The target is a MerR-family DNA-binding transcriptional regulator from Ekhidna, or possibly one domain of it: MSVYSIKDLEHLSGIKAHTIRIWEQRYKLFSPQRTATNIRYYNDNDLKLILNIALLKNHGFKISKIVAMPQEVIQDEVRKVGLANQSFDEKISTLTLAMVELDENLFTKSIDTCIAKFGFEDAMLRIVYPFMRKIGILWLSNSINPAQEHFISHLVRQKLIAKTDEIDMNTKGPLILLFLPEGELHELGLLFANLQLRQNGIKTIFFGQTVPLEALEEVYNQLNPEYMLTAMTTAPKPSEIQKYVNTLSSKFEDCSIYITGGRIIDQDIALPSNVSILNQLEDLIQITQDVTNSKS

The starting design is a 76-residue minibinder: NEDELKLEEAKEEFEELFEKFRDEFGEYLLKYTKEDYKEIHERMKDRLSRKYGLNEENIKKFDEFIREVLRKYVDL

Co-folded model of the target and the binder:
Amino acid sequence: MSVYSIKDLEHLSGIKAHTIRIWEQRYKLFSPQRTATNIRYYNDNDLKLILNIALLKNHGFKISKIVAMPQEVIQDEVRKVGLANQSFDEKISTLTLAMVELDENLFTKSIDTCIAKFGFEDAMLRIVYPFMRKIGILWLSNSINPAQEHFISHLVRQKLIAKTDEIDMNTKGPLILLFLPEGELHELGLLFANLQLRQNGIKTIFFGQTVPLEALEEVYNQLNPEYMLTAMTTAPKPSEIQKYVNTLSSKFEDCSIYITGGRIIDQDIALPSNVSILNQLEDLIQITQDVTNSKS
Amino acid sequence: NEDELKLEEAKEEFEELFEKFRDEFGEYLLKYTKEDYKEIHERMKDRLSRKYGLNEENIKKFDEFIREVLRKYVDL
């Protein structure tokens, strides 16, 4: 069950907490609940209401008029105000509303509007990832239903895959294999990397989740790739990372291997000569483009 | 004693929750900032101190424990 503090309502709606408390008391907006230790908290219905109010208020509605409307009229008016020219806070509120309502159409249209205005890369980096970071903090503090997070992450995955599918594969230049270690399911970062590489004309093969090392060795021998990119978020286990990195290096001697992910940050890893930590995707893009250009 | 047991339970739950957080949101493009980690620190301290009924002394110990755990990832 989703549980929000008044600071969560402020953070997600852009309305100051003291203003929310004034409105709550003056207009009787919420039926807030209290923990066993008498701490006030809010549910999904309360969050939906304050998000709808924030969106209408930003479009010129007075709070006294909004609260006089039946709830379904409020919802209809929010749908009418549209997605164009939203501020950053309005975009976050709209994405949050879509998450809480499990409204795929609203979520997708909101992202598409950002993509049309800023392009795909900037929409992801400037709107979608900051939104997902906020969701992660709420998840950690037990404020959101895990199913809501899964709903959002699957829609983002779908958008990344669909966008990548629009790009014709370059058949020239050095090949990059993208894979995740066996047991690793967290692919959003690697999907985004694949998209950016392909948008820059770089030849890639994306193997995705949970690739056994023996299977990777077979395709390495078949394809003779110049580069590999992998991300380690939950796998391998911390105690096994150094051995895994050493094994990658020794099995793929003629390949430049780039590693990244949260597991790498919390380990003091000795890097073999053909293994590098990828700090910026642009570094890998530039290296592969320099090689491609010199061969043309 | 009972107060020390409450502190140890809060520490254990924080480590479990933070590990799950790292597992779910440890992707390299979801780079959490120093300010994000400060928010995590305060939220988890408040949540777990209240859940386990920590006294003032043990809240201070828990605060320091969280800071030590998070120092691996950010310079707080």
């Amino acid at each position: 069950m989703s549980v929000y503090s008044i600071k969560d309502l402020e953070h997600l709606s852009g309305i100051k907490a003291h203003t929310i408390r004034i409105w709550e008391q003056r207009y009787k907006l919420f039926s807030p609940q209290r923990t066993a230790t008498n701490i006030r908290y809010y549910n999904d219905n309360d969050l939906k209401l304050i998000l709808n109010i924030a969106l209408l208020k930003n479009h010129g509605f007075k709070i006294s008029k909004i609260v006089a409307m039946p709830q379904e009229v409020i919802q209809d008016e929010v749908r009418k105000v549209g997605l164009a020219n939203q501020s950053f806070d309005e975009k976050i509120s709209t994405l949050t509303l879509a998450m809480v309502e499990l409204d795929e159409n609203l979520f997708t249209k909101s992202i598409d509007t950002c993509i049309a205005k800023f392009g795909f890369e900037d929409a992801m980096l400037r709107i979608v990832y900051p939104f997902m970071r906020k969701i992660g903090i709420l998840w950690l503090s037990n404020s959101i239903n895990p199913a809501q997070e899964h709903f959002i992450s699957h829609l983002v995955r779908q958008k990344l895959i669909a966008k990548t599918d629009e790009i014709d594969m370059n058949t020239k230049g050095p090949l990059i294999l993208l894979f995740l270690p066996e047991g690793e399911l967290h692919e959003l970062g690697l999907l985004f990397a694949n998209l950016q590489l392909r948008q820059n004309g770089i030849k890639t093969i994306f193997f995705g989740q949970t690739v056994p090392l023996e299977a990777l060795e077979e395709v390495y021998n078949q394809l003779n790739p110049e580069y590999m990119l992998t991300a380690m978020t939950t796998a391998p286990k911390p105690s096994e990372i150094q051995k895994y990195v050493n094994t990658l290096s020794s099995k793929f001697e003629d390949c430049s291997i780039y590693i990244t992910g949260g597991r790498i940050i919390d380990q003091d890893i000795a890097l073999p000569s053909n293994v590098s930590i990828l700090n910026q995707l642009e570094d890998l893009i530039q290296i592969t483009q320099d090689v491609t250009n010199s061969k043309s | 004693n009972e107060d020390e047991l409450k502190l140890e339970e809060a520490k254990e739950e924080f480590e479990e929750l933070f590990e799950k957080f790292r597992d779910e949101f440890g992707e390299y493009l979801l780079k959490y900032t120093k300010e994000d980690y400060k928010e995590i620190h305060e939220r988890m301290k408040d949540r777990l101190s209240r859940k386990y009924g920590l006294n003032e002394e043990n809240i201070k110990k828990f605060d320091e424990f969280i800071r030590e755990v998070l120092r691996k990832y950010v310079d707080l």

The site is largely helical. The binder's first two helices meet a stretch of the target that includes Gly136, Ile137, Trp139 and Leu140, with the acidic Asp8 and Glu149 nearby. The loop between these binder helices reaches the target's Tyr129, Arg133, Gly189, Phe192 and Thr260. Every structure and outcome here comes from a prediction model, and no binding has been measured.

## Trial 1: F21N

Phe21, in the binder's first helix, packs against the target's Gly136, Trp139 and Leu140. Replacing it with asparagine is predicted to impair binding. The model cannot place this variant with confidence, so its contacts are unknown. A small polar amide is probably a poor substitute for a ring on such a nonpolar surface.

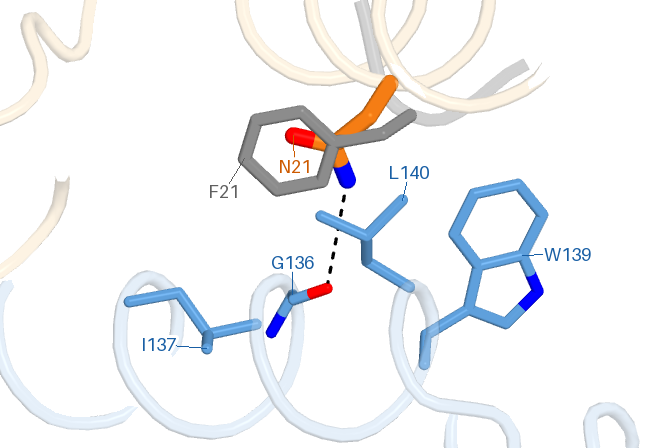
F21N near the target's Gly136, Trp139 and Leu140, with the old side chain in gray, the new one in orange and target residues in blue. Only one of the repeated predictions is pictured each time, with dashes for its possible hydrogen bonds; the discussion ignores those that don't recur across predictions.

## Trial 2: E39D

In the binder's second helix, Glu39 rests against the target's Ile137. Aspartate keeps the charge on a shorter side chain, and predicted binding is about the same. Asp39 only grazes Ile137, which suggests that this contact contributes little. Glu39 stays.

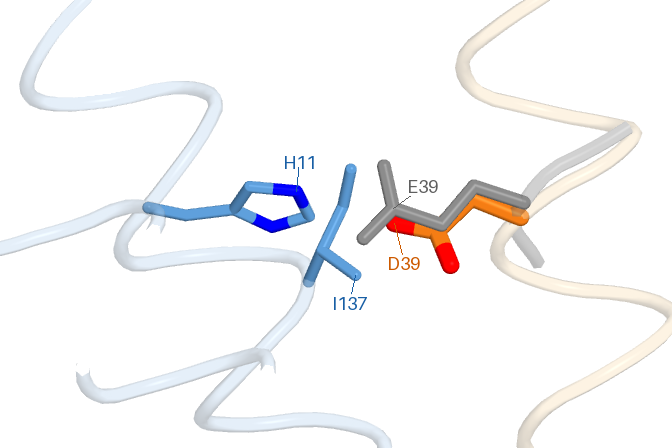
E39D beside the target's His11 and Ile137.

## Trial 3: E39H

The same glutamate, lying against Ile137, now becomes histidine. Again the modelled interface is no better or worse. His39 packs on the target's His11 as well as Ile137, and the binder's Arg43 gains a hydrogen bond to the target's Ser143. Extra contacts need not bring an advantage, and this seemingly tolerant position keeps its glutamate.

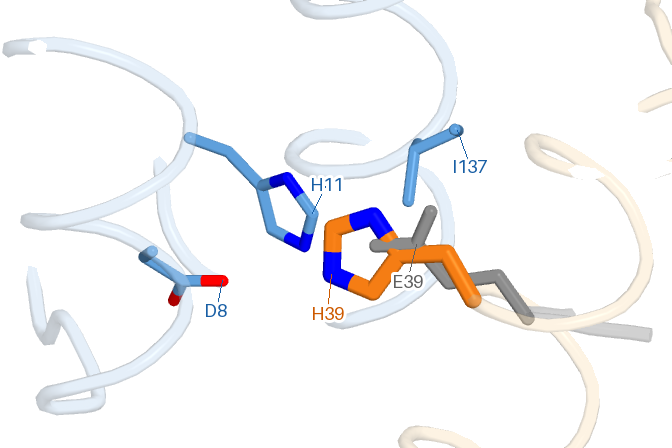
E39H with the target's Asp8, His11 and Ile137.

## Trial 4: E24S

Glu24, in the first helix, packs on the target's Trp139 and sits close to the like charge of its Glu149. With serine here, the design is about as likely to bind, by the model. Ser24 just brushes the target's His186, while the binder's Leu30 gains a backbone hydrogen bond to the target's Arg133. Relief from repulsion may be offset by lost packing on Trp139. The substitution is not kept.

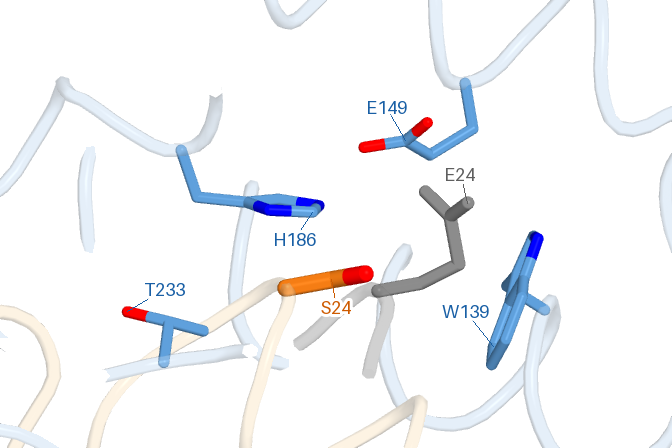
E24S among the target's Trp139, Glu149 and His186.

## Trial 5: Y28F

Tyr28, in the binder's loop, lies against the target's Thr260. Phenylalanine removes only its hydroxyl, and the variant is predicted to bind more tightly. Phe28 keeps Thr260 and adds the target's Gly189, Leu278 and Leu281. A hydroxyl is costly to bury without a partner, so the plain ring probably settles more easily among these largely nonpolar neighbors. This becomes the best design so far.

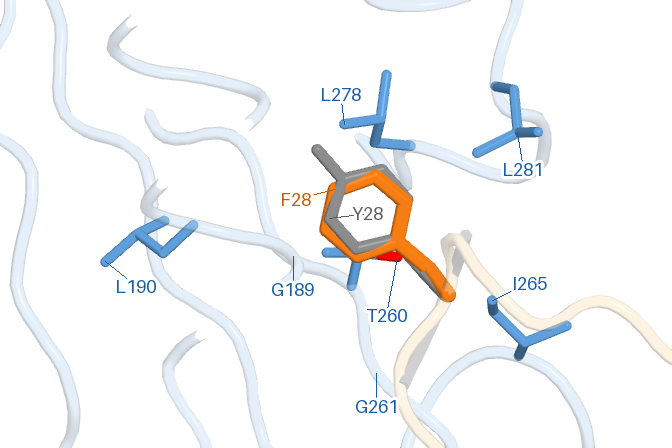
Y28F with the target's Gly189, Thr260, Leu278 and Leu281.

## Trial 6: R43Y

Arg43, in the second helix, forms a salt bridge with the target's Asp8 and packs on its Ser141. When tyrosine takes its place, the modelled interface deteriorates. Tyr43 lies against the target's His11 and Ile137 instead. That packing apparently cannot repay the lost charge pair, and Arg43 is retained.

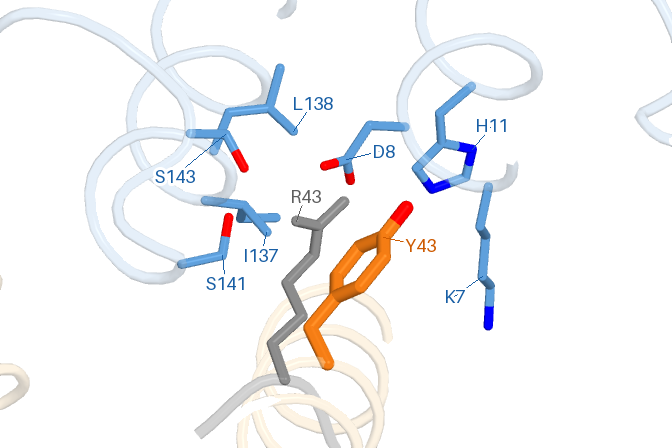
R43Y near the target's Asp8, His11, Ile137 and Ser141.

## Trial 7: F21I

In the best design so far, Phe21 contacts the target's Gly136 and Leu140. Isoleucine, also hydrophobic but branched, is predicted to impair binding severely. Ile21 touches both residues and Ile137 too, but its binder neighbors lose contacts: Asp23 with His186, Glu24 with Trp139, and Phe25 with Glu149. A flat ring may seat the helix against the target's glycine in a way that a branched side chain cannot. Phe21 stays.

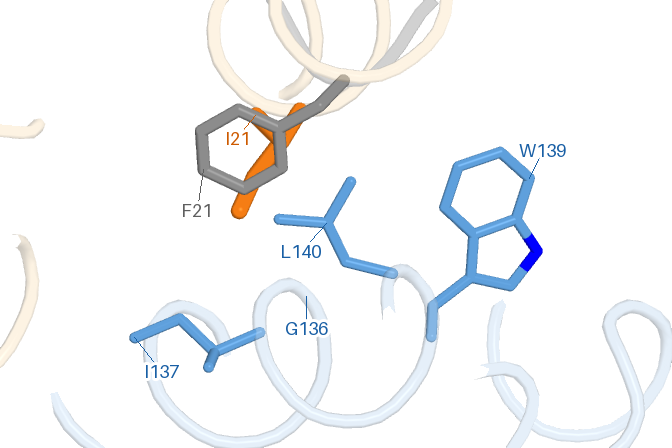
F21I against the target's Gly136, Ile137 and Leu140.

## Trial 8: D36A

Asp36, in the second helix, packs on the target's Ile137. Trimming it to alanine makes the design far less likely to bind, by the model, and the substitution is dropped. No reliable bound arrangement emerges. One modest packing contact does not explain so large an effect; the aspartate may also help shape the binder near its loop.

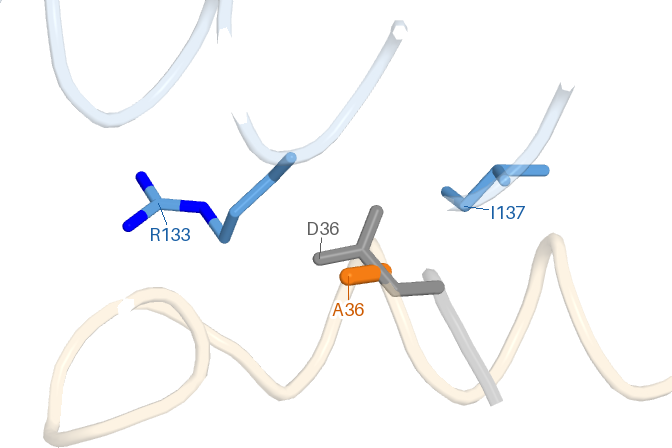
D36A beside the target's Arg133 and Ile137.

## Trial 9: D23S

Asp23, in the first helix, pairs with the target's Arg263, packs on Thr234 and hydrogen-bonds through its backbone to His186. Serine leaves predicted binding essentially unchanged. Only the backbone bond survives, so the salt bridge seems dispensable, perhaps because water competes for both charges. With nothing gained, Asp23 remains.

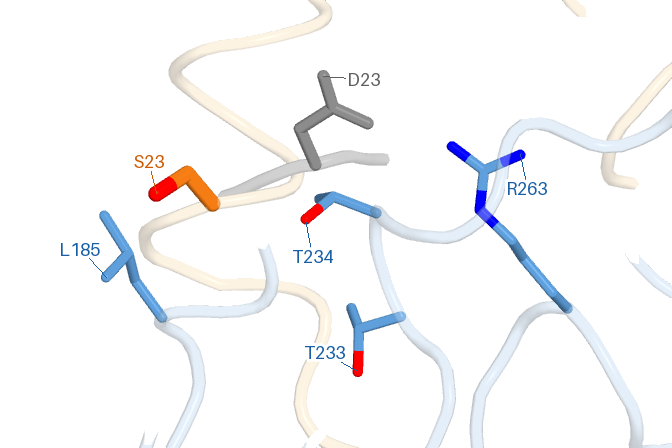
D23S near the target's Thr234 and Arg263.

## Trial 10: F25E

Phe25, in the first helix, lies against the target's Gly136, Trp139 and Glu149. The glutamate variant is predicted to bind more weakly. Glu25 loses the ring's packing and brings a negative charge close to Glu149, both plausible causes. The binder's Asp23 and Tyr32 also lose their hydrogen bonds to the target's His186 and Arg133, respectively. Phe25 is kept.

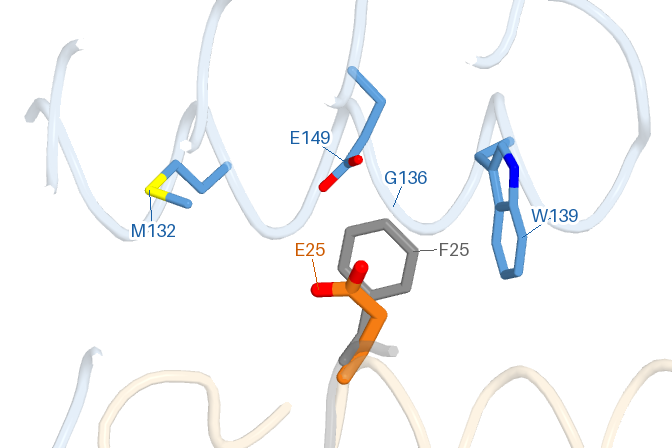
F25E with the target's Gly136, Trp139 and Glu149.

## Trial 11: D36I

Asp36, resting on the target's Ile137, is now exchanged for isoleucine. The modelled interface deteriorates. Ile36 touches both Arg133 and Ile137, and the binder's Phe25 gains the target's Ile135, but the loop shifts. Its Phe28 leaves Gly189 and Thr260 for Tyr129 and Met132, and its Leu29 loses Tyr129. Since both a smaller and a bulkier nonpolar residue fare worse, aspartate's polar group may help position the loop. Asp36 stays.

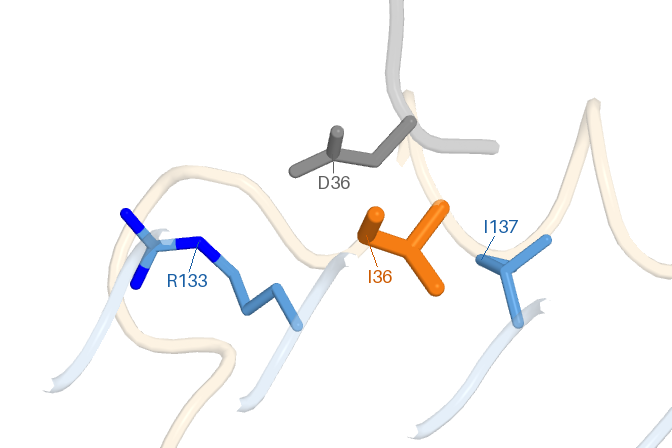
D36I beside the target's Arg133 and Ile137.

## Trial 12: Y32D

The loop residue Tyr32 packs on the target's Arg133 and Ile137 and hydrogen-bonds to the backbone of Arg133. Aspartate here is predicted to impair binding. Asp32 makes no lasting contact with the target. The binder's Phe28 again trades Gly189 and Thr260 for Tyr129 and Met132, adding a backbone hydrogen bond to Arg133, while Leu29 loses Tyr129. The tyrosine, which is retained, probably anchors this end of the loop.

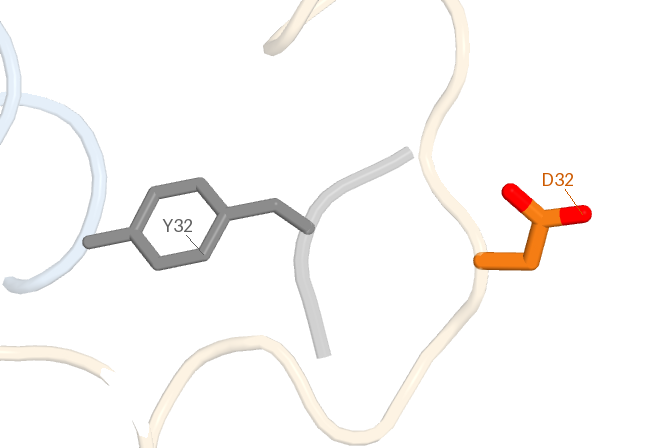
Y32D with the old binder superimposed on the new pose, and no target residue near enough to be drawn.

## Trial 13: L17R

Leu17, in the first helix, makes only glancing contact with the target's Trp139 and Leu140. With arginine in its place, the modelled interface improves. Arg17 hydrogen-bonds to the backbone of both residues and packs on Leu140 and Asn142. Carbonyl oxygens near the end of a helix often lack partners, and a long hydrogen-bond donor is probably well suited to reaching them. L17R joins Y28F in the best design so far.

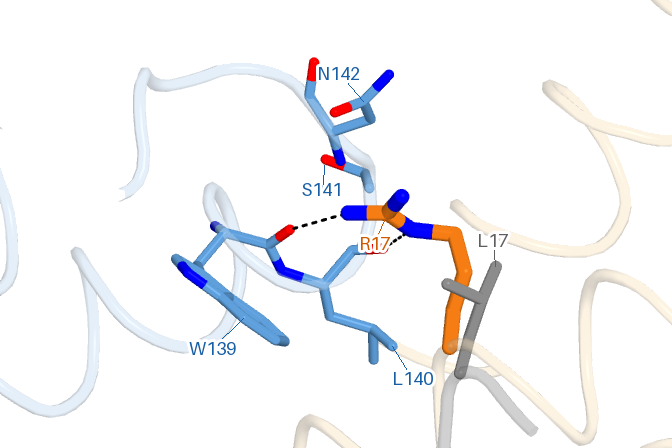
L17R with the target's Trp139, Leu140 and Asn142.

## Trial 14: F21Y

Phe21 now packs on the target's Gly136, Trp139 and Leu140. Adding a hydroxyl to make tyrosine gives a design predicted to bind much more weakly. Tyr21 keeps Gly136 and Leu140 but loses Trp139. Elsewhere in the binder, Glu27 and Tyr32 lose hydrogen bonds to the target's backbone at Glu187 and Arg133, and Arg43 comes off Ile137. Taken with asparagine and isoleucine, this suggests a snug spot that needs both the shape and the nonpolar character of phenylalanine, which stays.

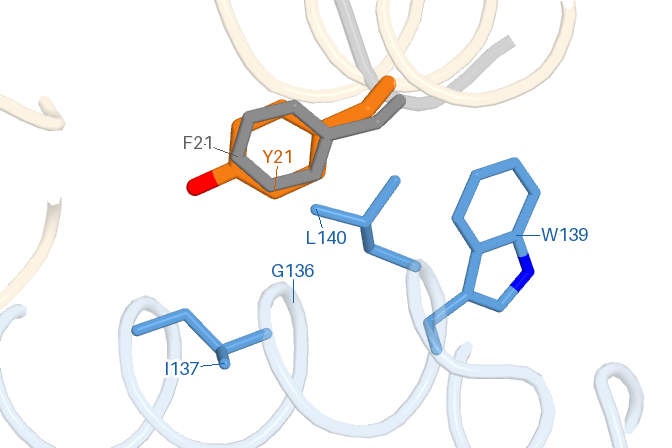
F21Y against the target's Gly136, Trp139 and Leu140.

## Trial 15: F25Y

The same change is made at Phe25, which contacts the target's Gly136, Trp139 and Glu149. By the model, the variant is less likely to bind. Yet Tyr25 keeps this packing and adds a hydrogen bond to Glu149, so the contacts do not explain the result. Stripping water from the hydroxyl and the carboxylate may cost more than the bond returns. Phe25 remains.

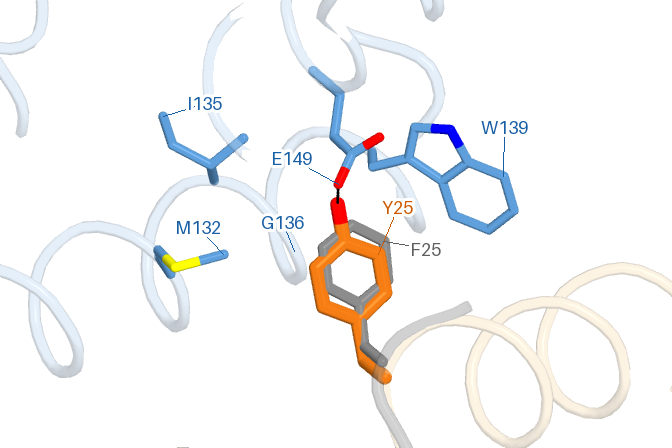
F25Y with the target's Gly136, Trp139 and Glu149.

## Trial 16: E24R

Glu24 still packs on the target's Trp139, close to the negative charge of Glu149. Reversing its charge with arginine is predicted to improve binding. Arg24 forms a salt bridge with Glu149 and a hydrogen bond to the target's Ser153, although the binder's Glu27 loses its bond to the backbone of Glu187. Serine made no difference in an earlier background, so the gain probably depends on the new attraction and not simply on removing repulsion. E24R is carried forward with L17R and Y28F.

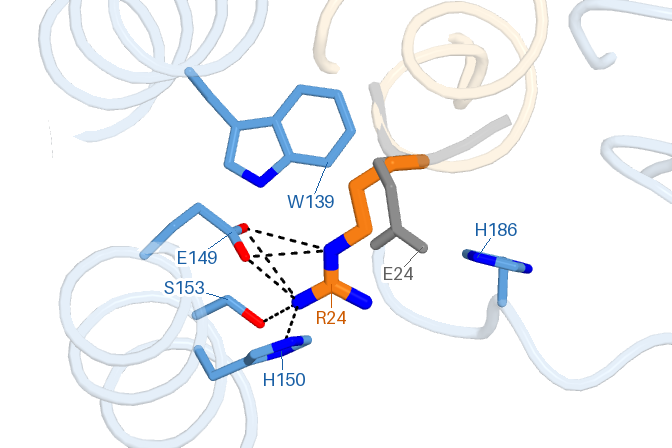
E24R among the target's Trp139, Glu149 and Ser153.

## Trial 17: Y32D

Tyr32, still packed on the target's Arg133 and Ile137 and bonded to the Arg133 backbone, is changed to aspartate with both new arginines present. The modelled interface deteriorates sharply. Asp32 again finds no stable partner. In the first helix, Phe21 gains packing on the target's Ile137 and Arg24 on Trp139 and Glu149, but Gly26 loses its backbone hydrogen bond to Gly262, and Phe28 leaves Gly189 and Thr260. The stronger helix contacts apparently cannot replace the loop's anchor, and Tyr32 stays.

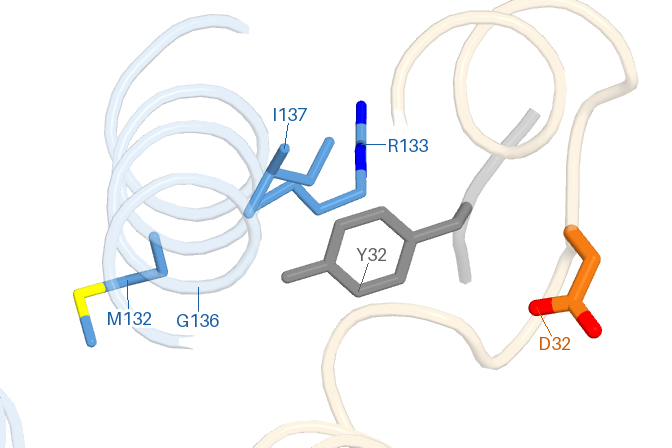
Y32D near the target's Arg133 and Ile137.

## What the target wants

The best design overall carries L17R, E24R and Y28F. It is predicted to bind far more tightly than the starting design, and the model is confident of its interface.

Its sequence is: NEDELKLEEAKEEFEERFEKFRDRFGEFLLKYTKEDYKEIHERMKDRLSRKYGLNEENIKKFDEFIREVLRKYVDL

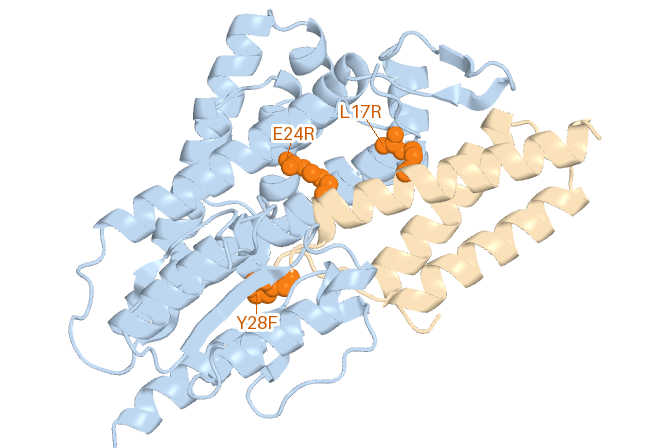
The final complex, with the target in pale blue, the binder in pale orange and the side chains that differ from the start as orange spheres.

The predictions favor plain aromatic rings at the heart of the interface: the binder's Phe21 against the target's Gly136 and Leu140, Phe25 against Gly136 and Trp139, and Phe28 against Gly189, Thr260 and Leu281. Phenylalanine outperforms tyrosine at each. Position 32 favors its tyrosine over aspartate, probably for both the packing and the hydrogen bond at the target's Arg133. Position 36 favors aspartate over the nonpolar residues tried, for reasons that remain uncertain.

Around these, the predictions favor arginines with definite partners on the target: Arg17 with the backbone of Trp139 and Leu140, Arg24 with Glu149 and Ser153, and Arg43 with Asp8. Binder positions 23 and 39 tolerate the changes tried. The model argues against negative charge near the target's Glu149, polar or branched replacements for Phe21, and changes that draw Phe28 away from Gly189 and Thr260, even when they create new contacts elsewhere.